# Reshaping an antibody's interface with Alba

The target was the DNA/RNA-binding protein Alba from Thermoplasma volcanium.

Target sequence: MAEENIIFVGKKPTMNYVLAVVTQFNNNANKIIIKARGKTISKAVDVAEITRHKFIPDAKYEEIRLDTETLQGERGSSNVSSIEITLSR

Starting antibody Fv, numbered sequentially along each chain: VH: QITLKESGPTLVKPTQTLTLTCTFSGFSLDSGAIGVSWIRQPPGKALEWLASIEGDGSKFNNPSLKSRLTVTKDTSKNQVVLTMTNMDPVDTATYYCARLVHFRLRIRHLDVWGQGTLVTVSS VL: DIQMTQSPSSLSTSVGDRVTITCRASQGIENKLAWYQQKPGKAPKLLIYAASSLQSGVASRFSGSGSGTDFTFTISSLQPEDVATYFCQQSYSSALTFGQGTKLEIK

Backbone model:
Amino acid sequence: MAEENIIFVGKKPTMNYVLAVVTQFNNNANKIIIKARGKTISKAVDVAEITRHKFIPDAKYEEIRLDTETLQGERGSSNVSSIEITLSR
Amino acid sequence: QITLKESGPTLVKPTQTLTLTCTFSGFSLDSGAIGVSWIRQPPGKALEWLASIEGDGSKFNNPSLKSRLTVTKDTSKNQVVLTMTNMDPVDTATYYCARLVHFRLRIRHLDVWGQGTLVTVSS
Amino acid sequence: DIQMTQSPSSLSTSVGDRVTITCRASQGIENKLAWYQQKPGKAPKLLIYAASSLQSGVASRFSGSGSGTDFTFTISSLQPEDVATYFCQQSYSSALTFGQGTKLEIK
């Protein structure tokens, strides 16, 4: 179940996510979605750029979506930015 | 195979704190793509979402229940724990935990559910 | 909170009939809607996500459509095992909400 070819960027080193993305392309994926929230958005951009420049030079940006999520915890709400970066080849 | 199971007391007195544990297997709770949610259903009534925790530590509480809810995870034990304070007879319901999938921007759905546990709140 | 209103509240129909259940959101929610089936005494089961995507392992007679505020869930040919209550659920907001349910019975 769940969408195949989605990489959600978290606190691991950037290259871990780059390798995950590259692996999906090498397994015949045509489209990869890189997702991130808050501070990791910059890392998600790095993942996409390193993938394109170092590993999958024919990958192109198909779509970039930006959004805001409202987290509602015990102490009230806060807003966090989110991103989806779609690479295709 | 993905499974989730609720455990905890089935009878709670008014004002007491309810603690329920969700033990899961078949997936990891280590990224923002996957979470665990708690949902309750009073007998014969609609489903009500209570709280969620996602693998990156993000937490979401039902705003109508505010500070009554605490959700935490222990990834080494494959467990998520719900604590709900100041229980009242209106909180009598079947409590479910379910795997939360964060698919696309704000597309979240509950693809595998536990069997549920009936919690009765009475004197 | 985004309110989800289902209609009808209940219906009774015959095996082989086409069943249509609707879900209306109190504001636009794009395609951020799921449909669940709950049989008596059981936990809900996910059928449809993202308004129209069929969950893996779910029979093709189930389908969903719509966007914005108006959504439709369809069973193309009702089977005896489809007796259940059906719920929609939105995730446009971080506070997930469910419709009140539609009870489906066979005549």

All structures and shifts in binding described here came from calculation, not from experiment.

## The heavy CDR3 loop

The first round combined heavy F60Y, H102L, R104K and L105H. Heavy Phe60 had rested on Alba's Leu71, and heavy His102 had grazed the area around Alba's Phe8. Heavy Arg104 and Leu105 had held Alba's Glu84 through a salt bridge and a backbone hydrogen bond, respectively.

Predicted affinity fell sharply, and the starting design remained the current lead. The variant could not be placed reliably on Alba, so no single change could be blamed.

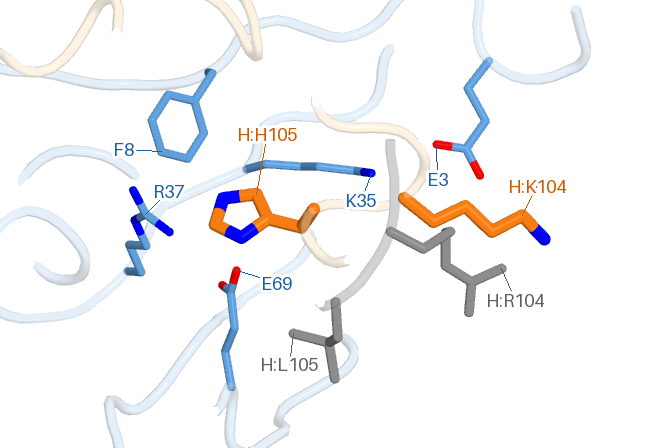
Heavy L105H and R104K near Alba's Glu3, Phe8, Lys35, Arg37 and Glu69, with the old binder overlaid on the new pose, old side chains gray, new ones orange and target residues blue. Each close-up shows one of several predicted models, with close polar atoms joined by dashes; the text counts only contacts that most of the models share.

Round two tried heavy R106Y, replacing an arginine paired with Alba's Asp67. The calculation strongly disfavored it and gave no trustworthy pose. A rigid aromatic ring may have fitted poorly on this polar patch.

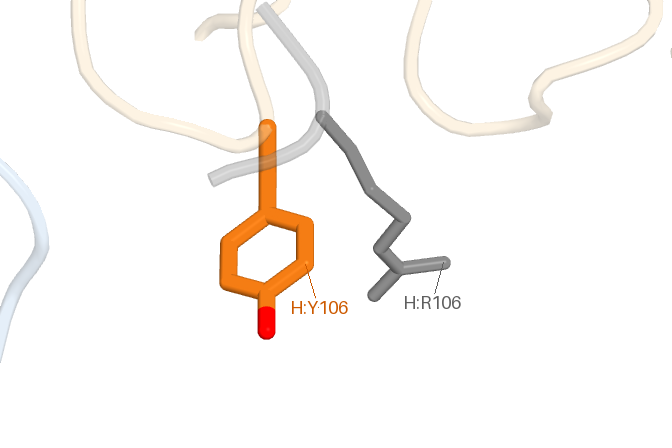
Heavy R106Y, with the old binder overlaid on the new pose.

Next, heavy F103G removed a ring that lay against Alba's Ile6. The variant ranked higher and became the current lead. The glycine backbone hydrogen-bonded to Alba's Lys35, and heavy Arg106 settled against Alba's Glu69. Removing the ring perhaps let the loop sit more comfortably, despite some lost packing nearby.

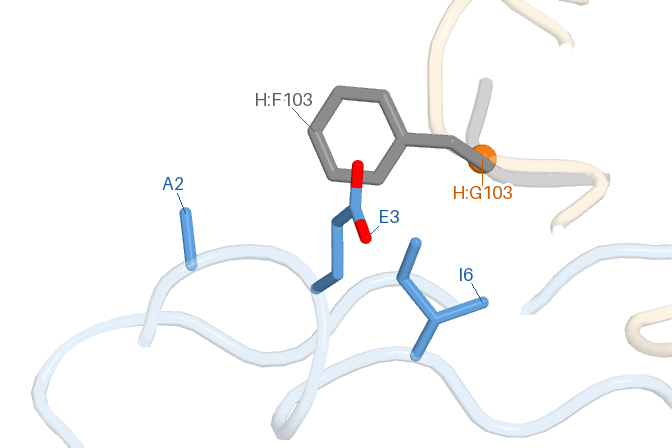
Heavy F103G beside Alba's Ala2, Glu3 and Ile6.

## Heavy CDR1 and its neighboring loops

In round four, heavy A33V enlarged an alanine that touched Alba's Phe8. The result was a predicted loss, and the change was dropped. Valine reached both Ile6 and Phe8 of Alba, but heavy His102 came off Phe8, suggesting that the new contact came at a neighbor's expense.

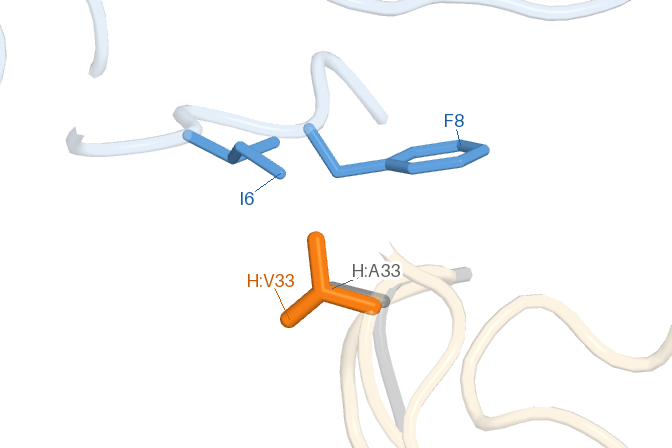
Heavy A33V with Alba's Ile6 and Phe8.

Round five brought heavy S31I, A33N and R106N. The serine had skimmed Alba's Phe8, the alanine had leaned on it, and the arginine had engaged Alba's Asp67 and Glu69.

A large predicted gain made this the current lead. The pose shifted, and heavy Ile31 nestled against Alba's Ile7, Lys12 and the helix residues Asn16, Tyr17 and Ala20. Heavy Asn33 met Alba's Ile6, while heavy Asn106 hydrogen-bonded to Alba's Lys35 and Ser82. Burying nonpolar surface and pairing a compact amide with polar partners were both plausible benefits, but their shares could not be separated.

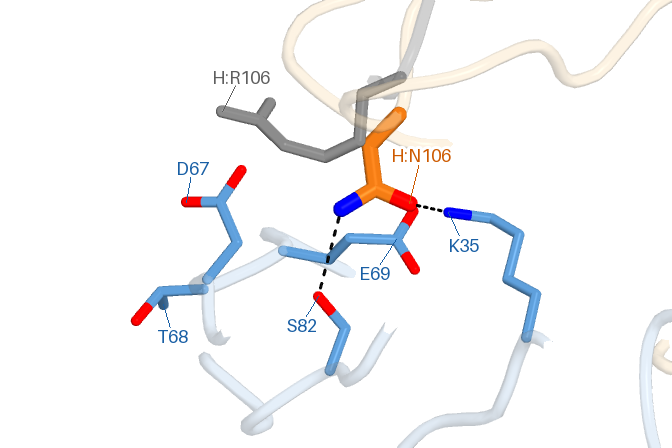
Heavy R106N among Alba's Lys35, Asp67, Glu69 and Ser82.

Heavy N33Y then replaced the asparagine lying on Alba's Ile6. Predicted affinity held steady, so asparagine stayed. Tyrosine touched the same residue, and its tolerance in this pose argued against a simple size limit at heavy position 33.

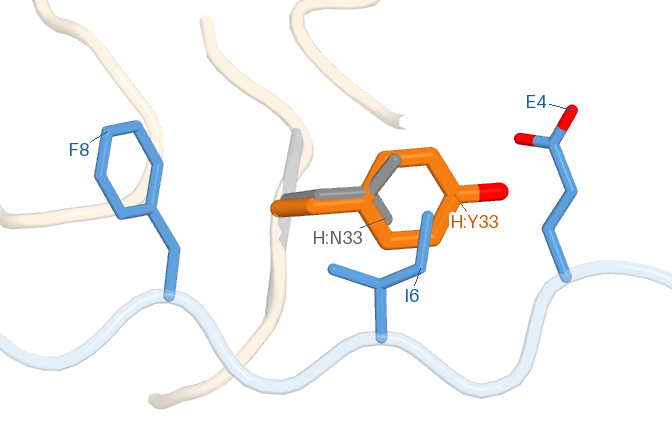
Heavy N33Y near Alba's Glu4, Ile6 and Phe8.

Round seven combined heavy I31W, H102R and R108N. The isoleucine had sat against Alba's helix, the histidine had touched Alba's Phe8 and Lys35, and the arginine had formed a salt bridge with Alba's Glu69.

The set ranked far lower and was discarded. Neither heavy Trp31 nor heavy Asn108 kept a stable contact. Heavy Arg102 brought positive charge near Alba's Arg37, which lost its salt bridge to heavy Asp56. Repulsion and lost contacts may both have contributed.

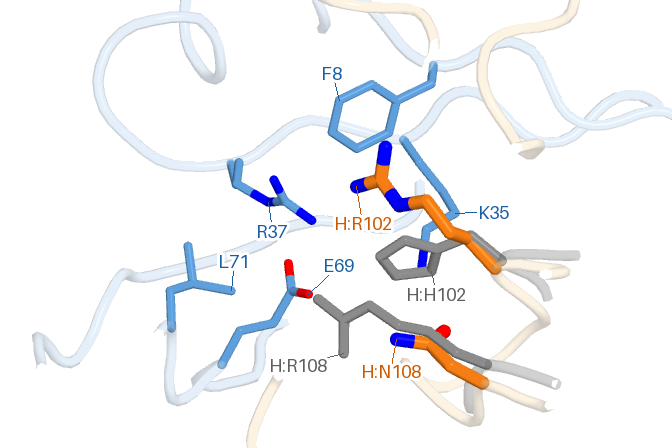
Heavy H102R and R108N with Alba's Phe8, Lys35, Arg37 and Glu69.

Round eight made heavy G55P, G57D, G103L and R108K. Heavy Gly55 had brushed Alba's Phe8, heavy Gly57 had lacked a regular partner, and heavy Gly103 had only grazed the target. Heavy Arg108 had paired with Alba's Glu69 while lying near its Arg37.

Predicted affinity rose, and all four changes entered the current lead. The proline lay on Alba's Phe8, and the aspartate took over from heavy Asp30 in a salt bridge to Alba's Lys12. The leucine made little contact, and the lysine lacked the Glu69 pairing. A stiffer, better-packed heavy CDR2 was one possible explanation, though no change was isolated.

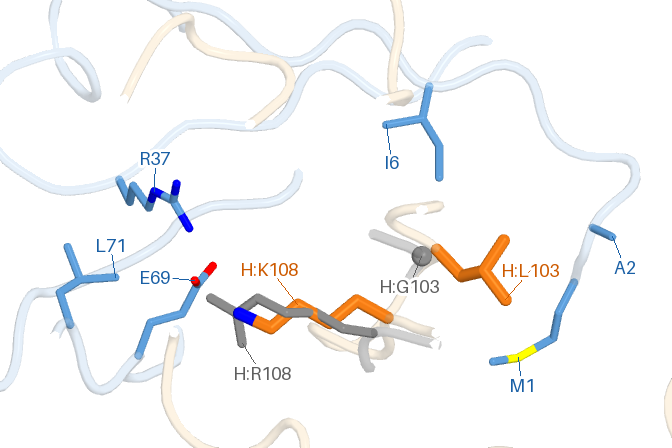
Heavy G103L and R108K with Alba's Ile6, Arg37, Glu69 and Leu71.

## Around Alba's Lys12

Heavy I31A trimmed the isoleucine spanning Alba's Ile7, Lys12 and helix. The ranking hardly moved, and isoleucine was retained. Alanine gave up nearly all that packing, while Alba's Lys12 switched back to heavy Asp30. Extensive as they looked, the isoleucine's contacts appeared dispensable in this background.

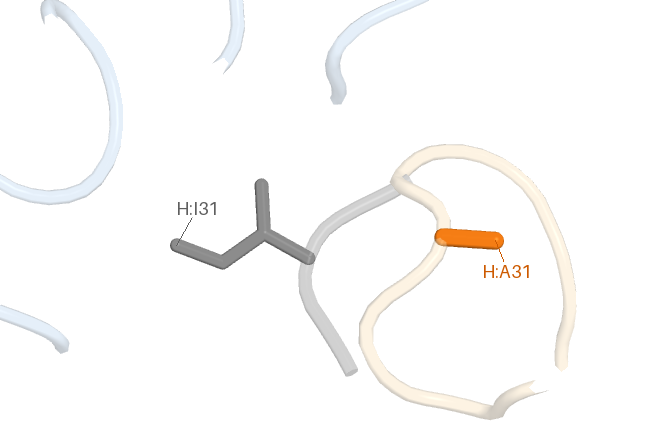
Heavy I31A, with the old binder superimposed on the new pose.

In round ten, heavy D57Q removed the charge paired with Alba's Lys12. The calculation was indifferent, and the current lead stood. Glutamine hydrogen-bonded to Alba's Tyr17 and Lys11 backbone, and heavy Asp30 again picked up Lys12, probably compensating for the missing acid.

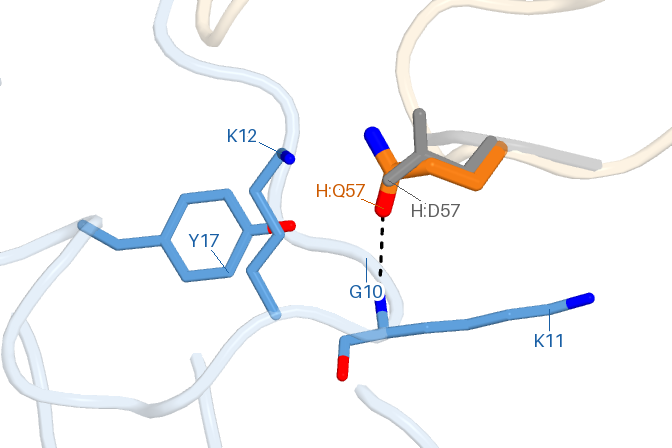
Heavy D57Q beside Alba's Gly10, Lys11, Lys12 and Tyr17.

## The light chain and the heavy loops along Alba's strands

Round eleven joined heavy L103G and R104P with light S93D. The leucine had made only glancing contact, the arginine had touched Alba's Glu4 and Ile33 and paired with its Glu63, and the serine had rested on Alba's Thr70.

The variant ranked about level and was not adopted. Heavy Pro104 lay against Alba's Ile6 and Ile33, and light Asp93 hydrogen-bonded to Alba's Gln72, possibly offsetting the lost salt bridge.

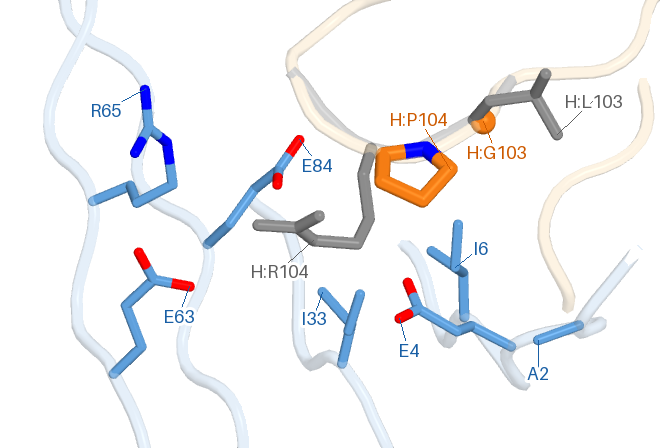
Heavy R104P and L103G among Alba's Glu4, Ile6, Ile33, Glu63 and Glu84.

Light S94V altered a serine that touched Alba's Leu71 and hydrogen-bonded to the backbone of its Thr70 and Gln72. Predicted binding was essentially unchanged, so serine stayed. Valine traded the Gln72 bond for packing but kept the backbone pairing with Thr70, which may have mattered more than the side chain.

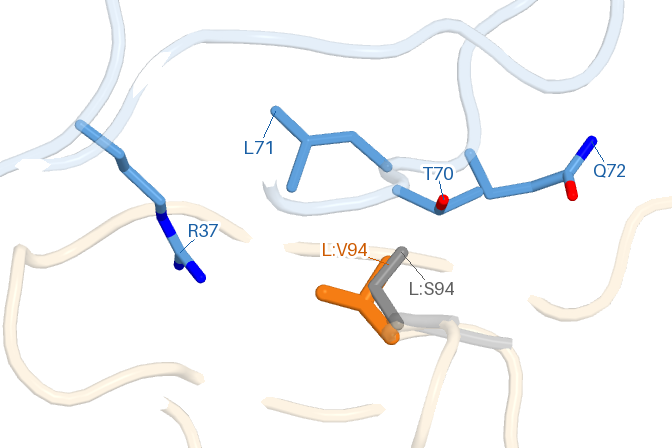
Light S94V with Alba's Arg37, Thr70, Leu71 and Gln72.

Round thirteen tried heavy N33R and L105A with light S53K. The asparagine had touched Alba's Ile6, the leucine had leaned on Alba's Arg65 while its backbone bonded to Alba's Glu84, and the serine had had no lasting contact.

Neither a predicted gain nor a loss followed, leaving the current lead in place. Heavy Arg33 reached Alba's Glu4, and light Lys53 found no partner. Heavy Ala105 kept both of leucine's contacts, suggesting that a long side chain was unnecessary there.

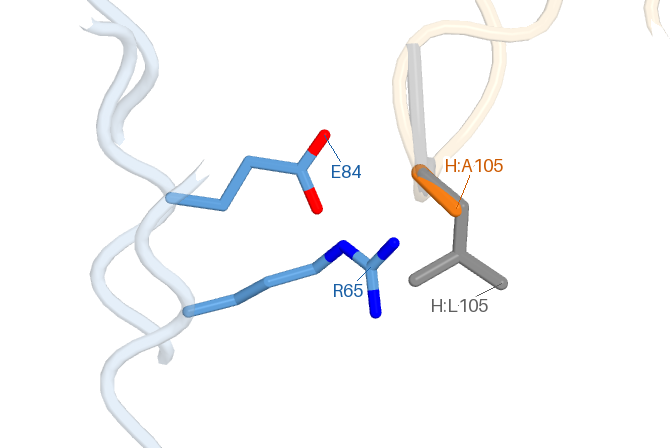
Heavy L105A beside Alba's Arg65 and Glu84.

Heavy I31Y, N33L and L105W came next, together with light S93T. The original residues had contacted Alba's helix, Ile6, Arg65 and Thr70, respectively.

The combination was predicted to impair binding severely and was set aside. Those contacts all persisted, and heavy Tyr31 even added a hydrogen bond to Alba's Asn16, although heavy Asn106 lost its backbone bond to Alba's Glu84. Crowding by the larger rings was conceivable, but the contacts did not explain so large a fall.

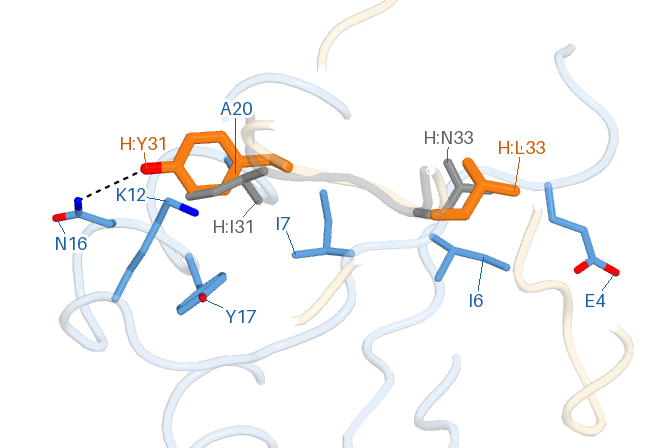
Heavy I31Y and N33L with Alba's Ile6, Ile7, Lys12, Asn16, Tyr17 and Ala20.

Round fifteen made heavy I31D and L105F with light Y92L, replacing residues that lay on Alba's helix, Arg65 and Thr70, respectively. Predicted affinity stayed about the same, and none was kept. Heavy Asp31 and light Leu92 made only faint contact, while heavy Phe105 preserved the backbone bond to Alba's Glu84. Helix packing again seemed optional, and heavy position 105 could apparently accept a ring.

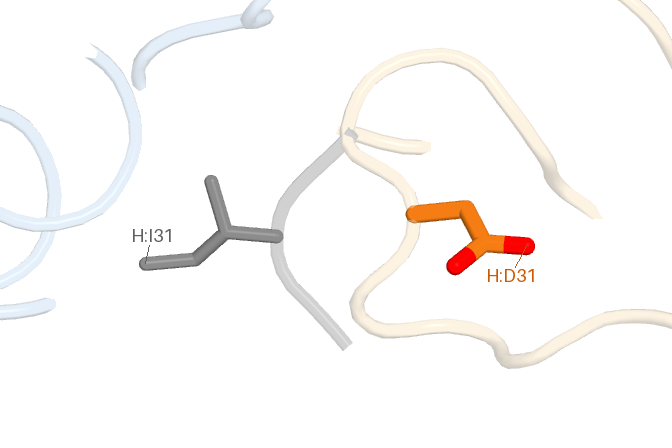
Heavy I31D, with the old binder laid over the new pose.

Round sixteen combined heavy N33S, L103S and L105G with light S93T. The asparagine had touched Alba's Ile6, heavy Leu103 had skimmed it, heavy Leu105 had engaged Alba's Arg65 and Glu84, and light Ser93 had met Alba's Thr70.

The calculation showed no clear preference, so the current lead carried on. Heavy Ser33 and light Thr93 kept their partners. Heavy Gly105 lost the Arg65 packing but still bonded to Glu84, again pointing to a role for the backbone.

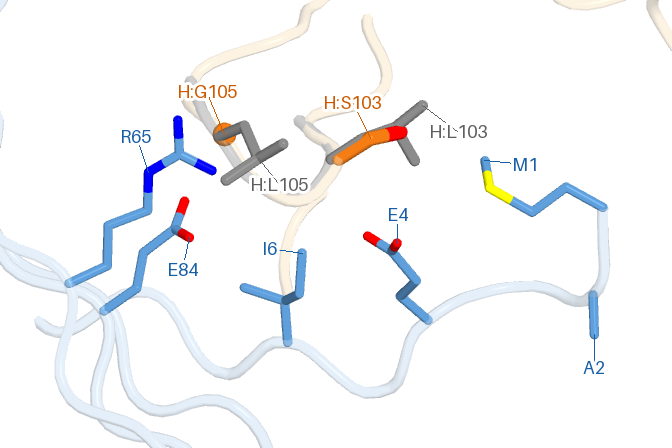
Heavy L103S and L105G near Alba's Met1, Glu4, Ile6, Arg65 and Glu84.

## Heavy CDR2 beside Alba's Arg37

Heavy S58Q lengthened a serine that just reached Alba's Arg37. It ranked alongside the current lead and was not retained. Glutamine only brushed Alba's Arg37 and Leu71, probably too lightly to matter.

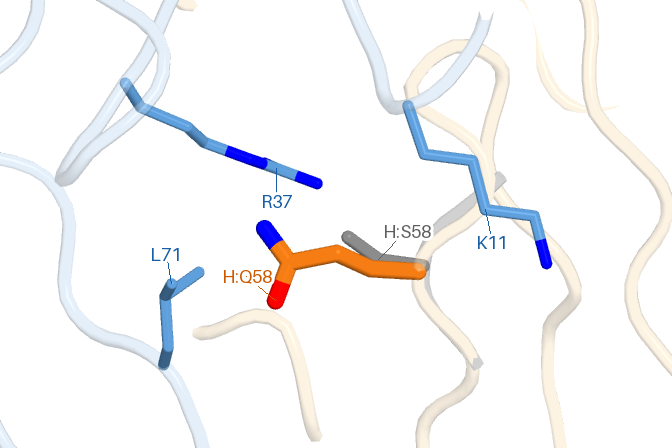
Heavy S58Q with Alba's Lys11, Arg37 and Leu71.

## The whole interface

The best design was the one from round eight, which ranked far higher than the start in predicted binding. Its net changes were heavy S31I, A33N, G55P, G57D, F103L, R106N and R108K.

Its sequence: VH: QITLKESGPTLVKPTQTLTLTCTFSGFSLDIGNIGVSWIRQPPGKALEWLASIEPDDSKFNNPSLKSRLTVTKDTSKNQVVLTMTNMDPVDTATYYCARLVHLRLNIKHLDVWGQGTLVTVSS VL: DIQMTQSPSSLSTSVGDRVTITCRASQGIENKLAWYQQKPGKAPKLLIYAASSLQSGVASRFSGSGSGTDFTFTISSLQPEDVATYFCQQSYSSALTFGQGTKLEIK

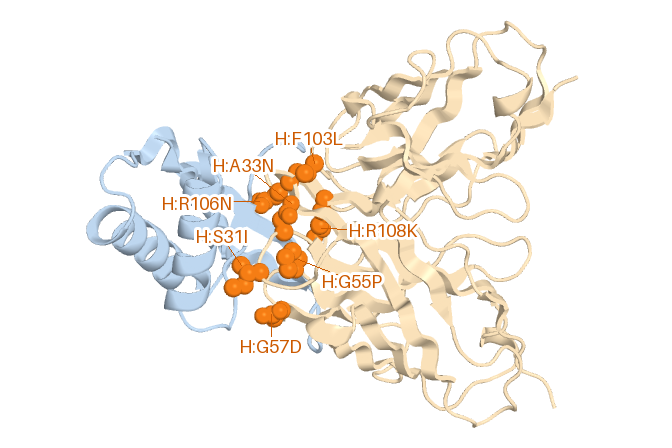
The final complex, with Alba pale blue, the binder pale orange and side chains that differ from the start as orange spheres.

The predictions favored a binder that surrounded Alba's Phe8, here with heavy Pro55, Asp56, His102 and the backbone of heavy Gly32. They favored acids facing Alba's basic residues: heavy Glu54 and Asp56 at Arg37, and either heavy Asp57 or Asp30 at Lys12. The highest-ranked designs also carried a compact amide at heavy 106, bonding to Alba's Lys35 and Ser82, and a nonaromatic residue at heavy 103.

Backbone hydrogen bonds from heavy 105 to Alba's Glu84 and from light 94 to Alba's Thr70 left considerable freedom in those side chains. Isoleucine at heavy 31 covered Alba's helix, but alanine was predicted to do about as well.

The calculation disfavored tyrosine at heavy 106 and, in the earlier pose, valine at heavy 33. Large aromatics at heavy 31 and arginine at heavy 102, near Alba's Arg37, also looked best avoided, though they were tested only alongside other changes.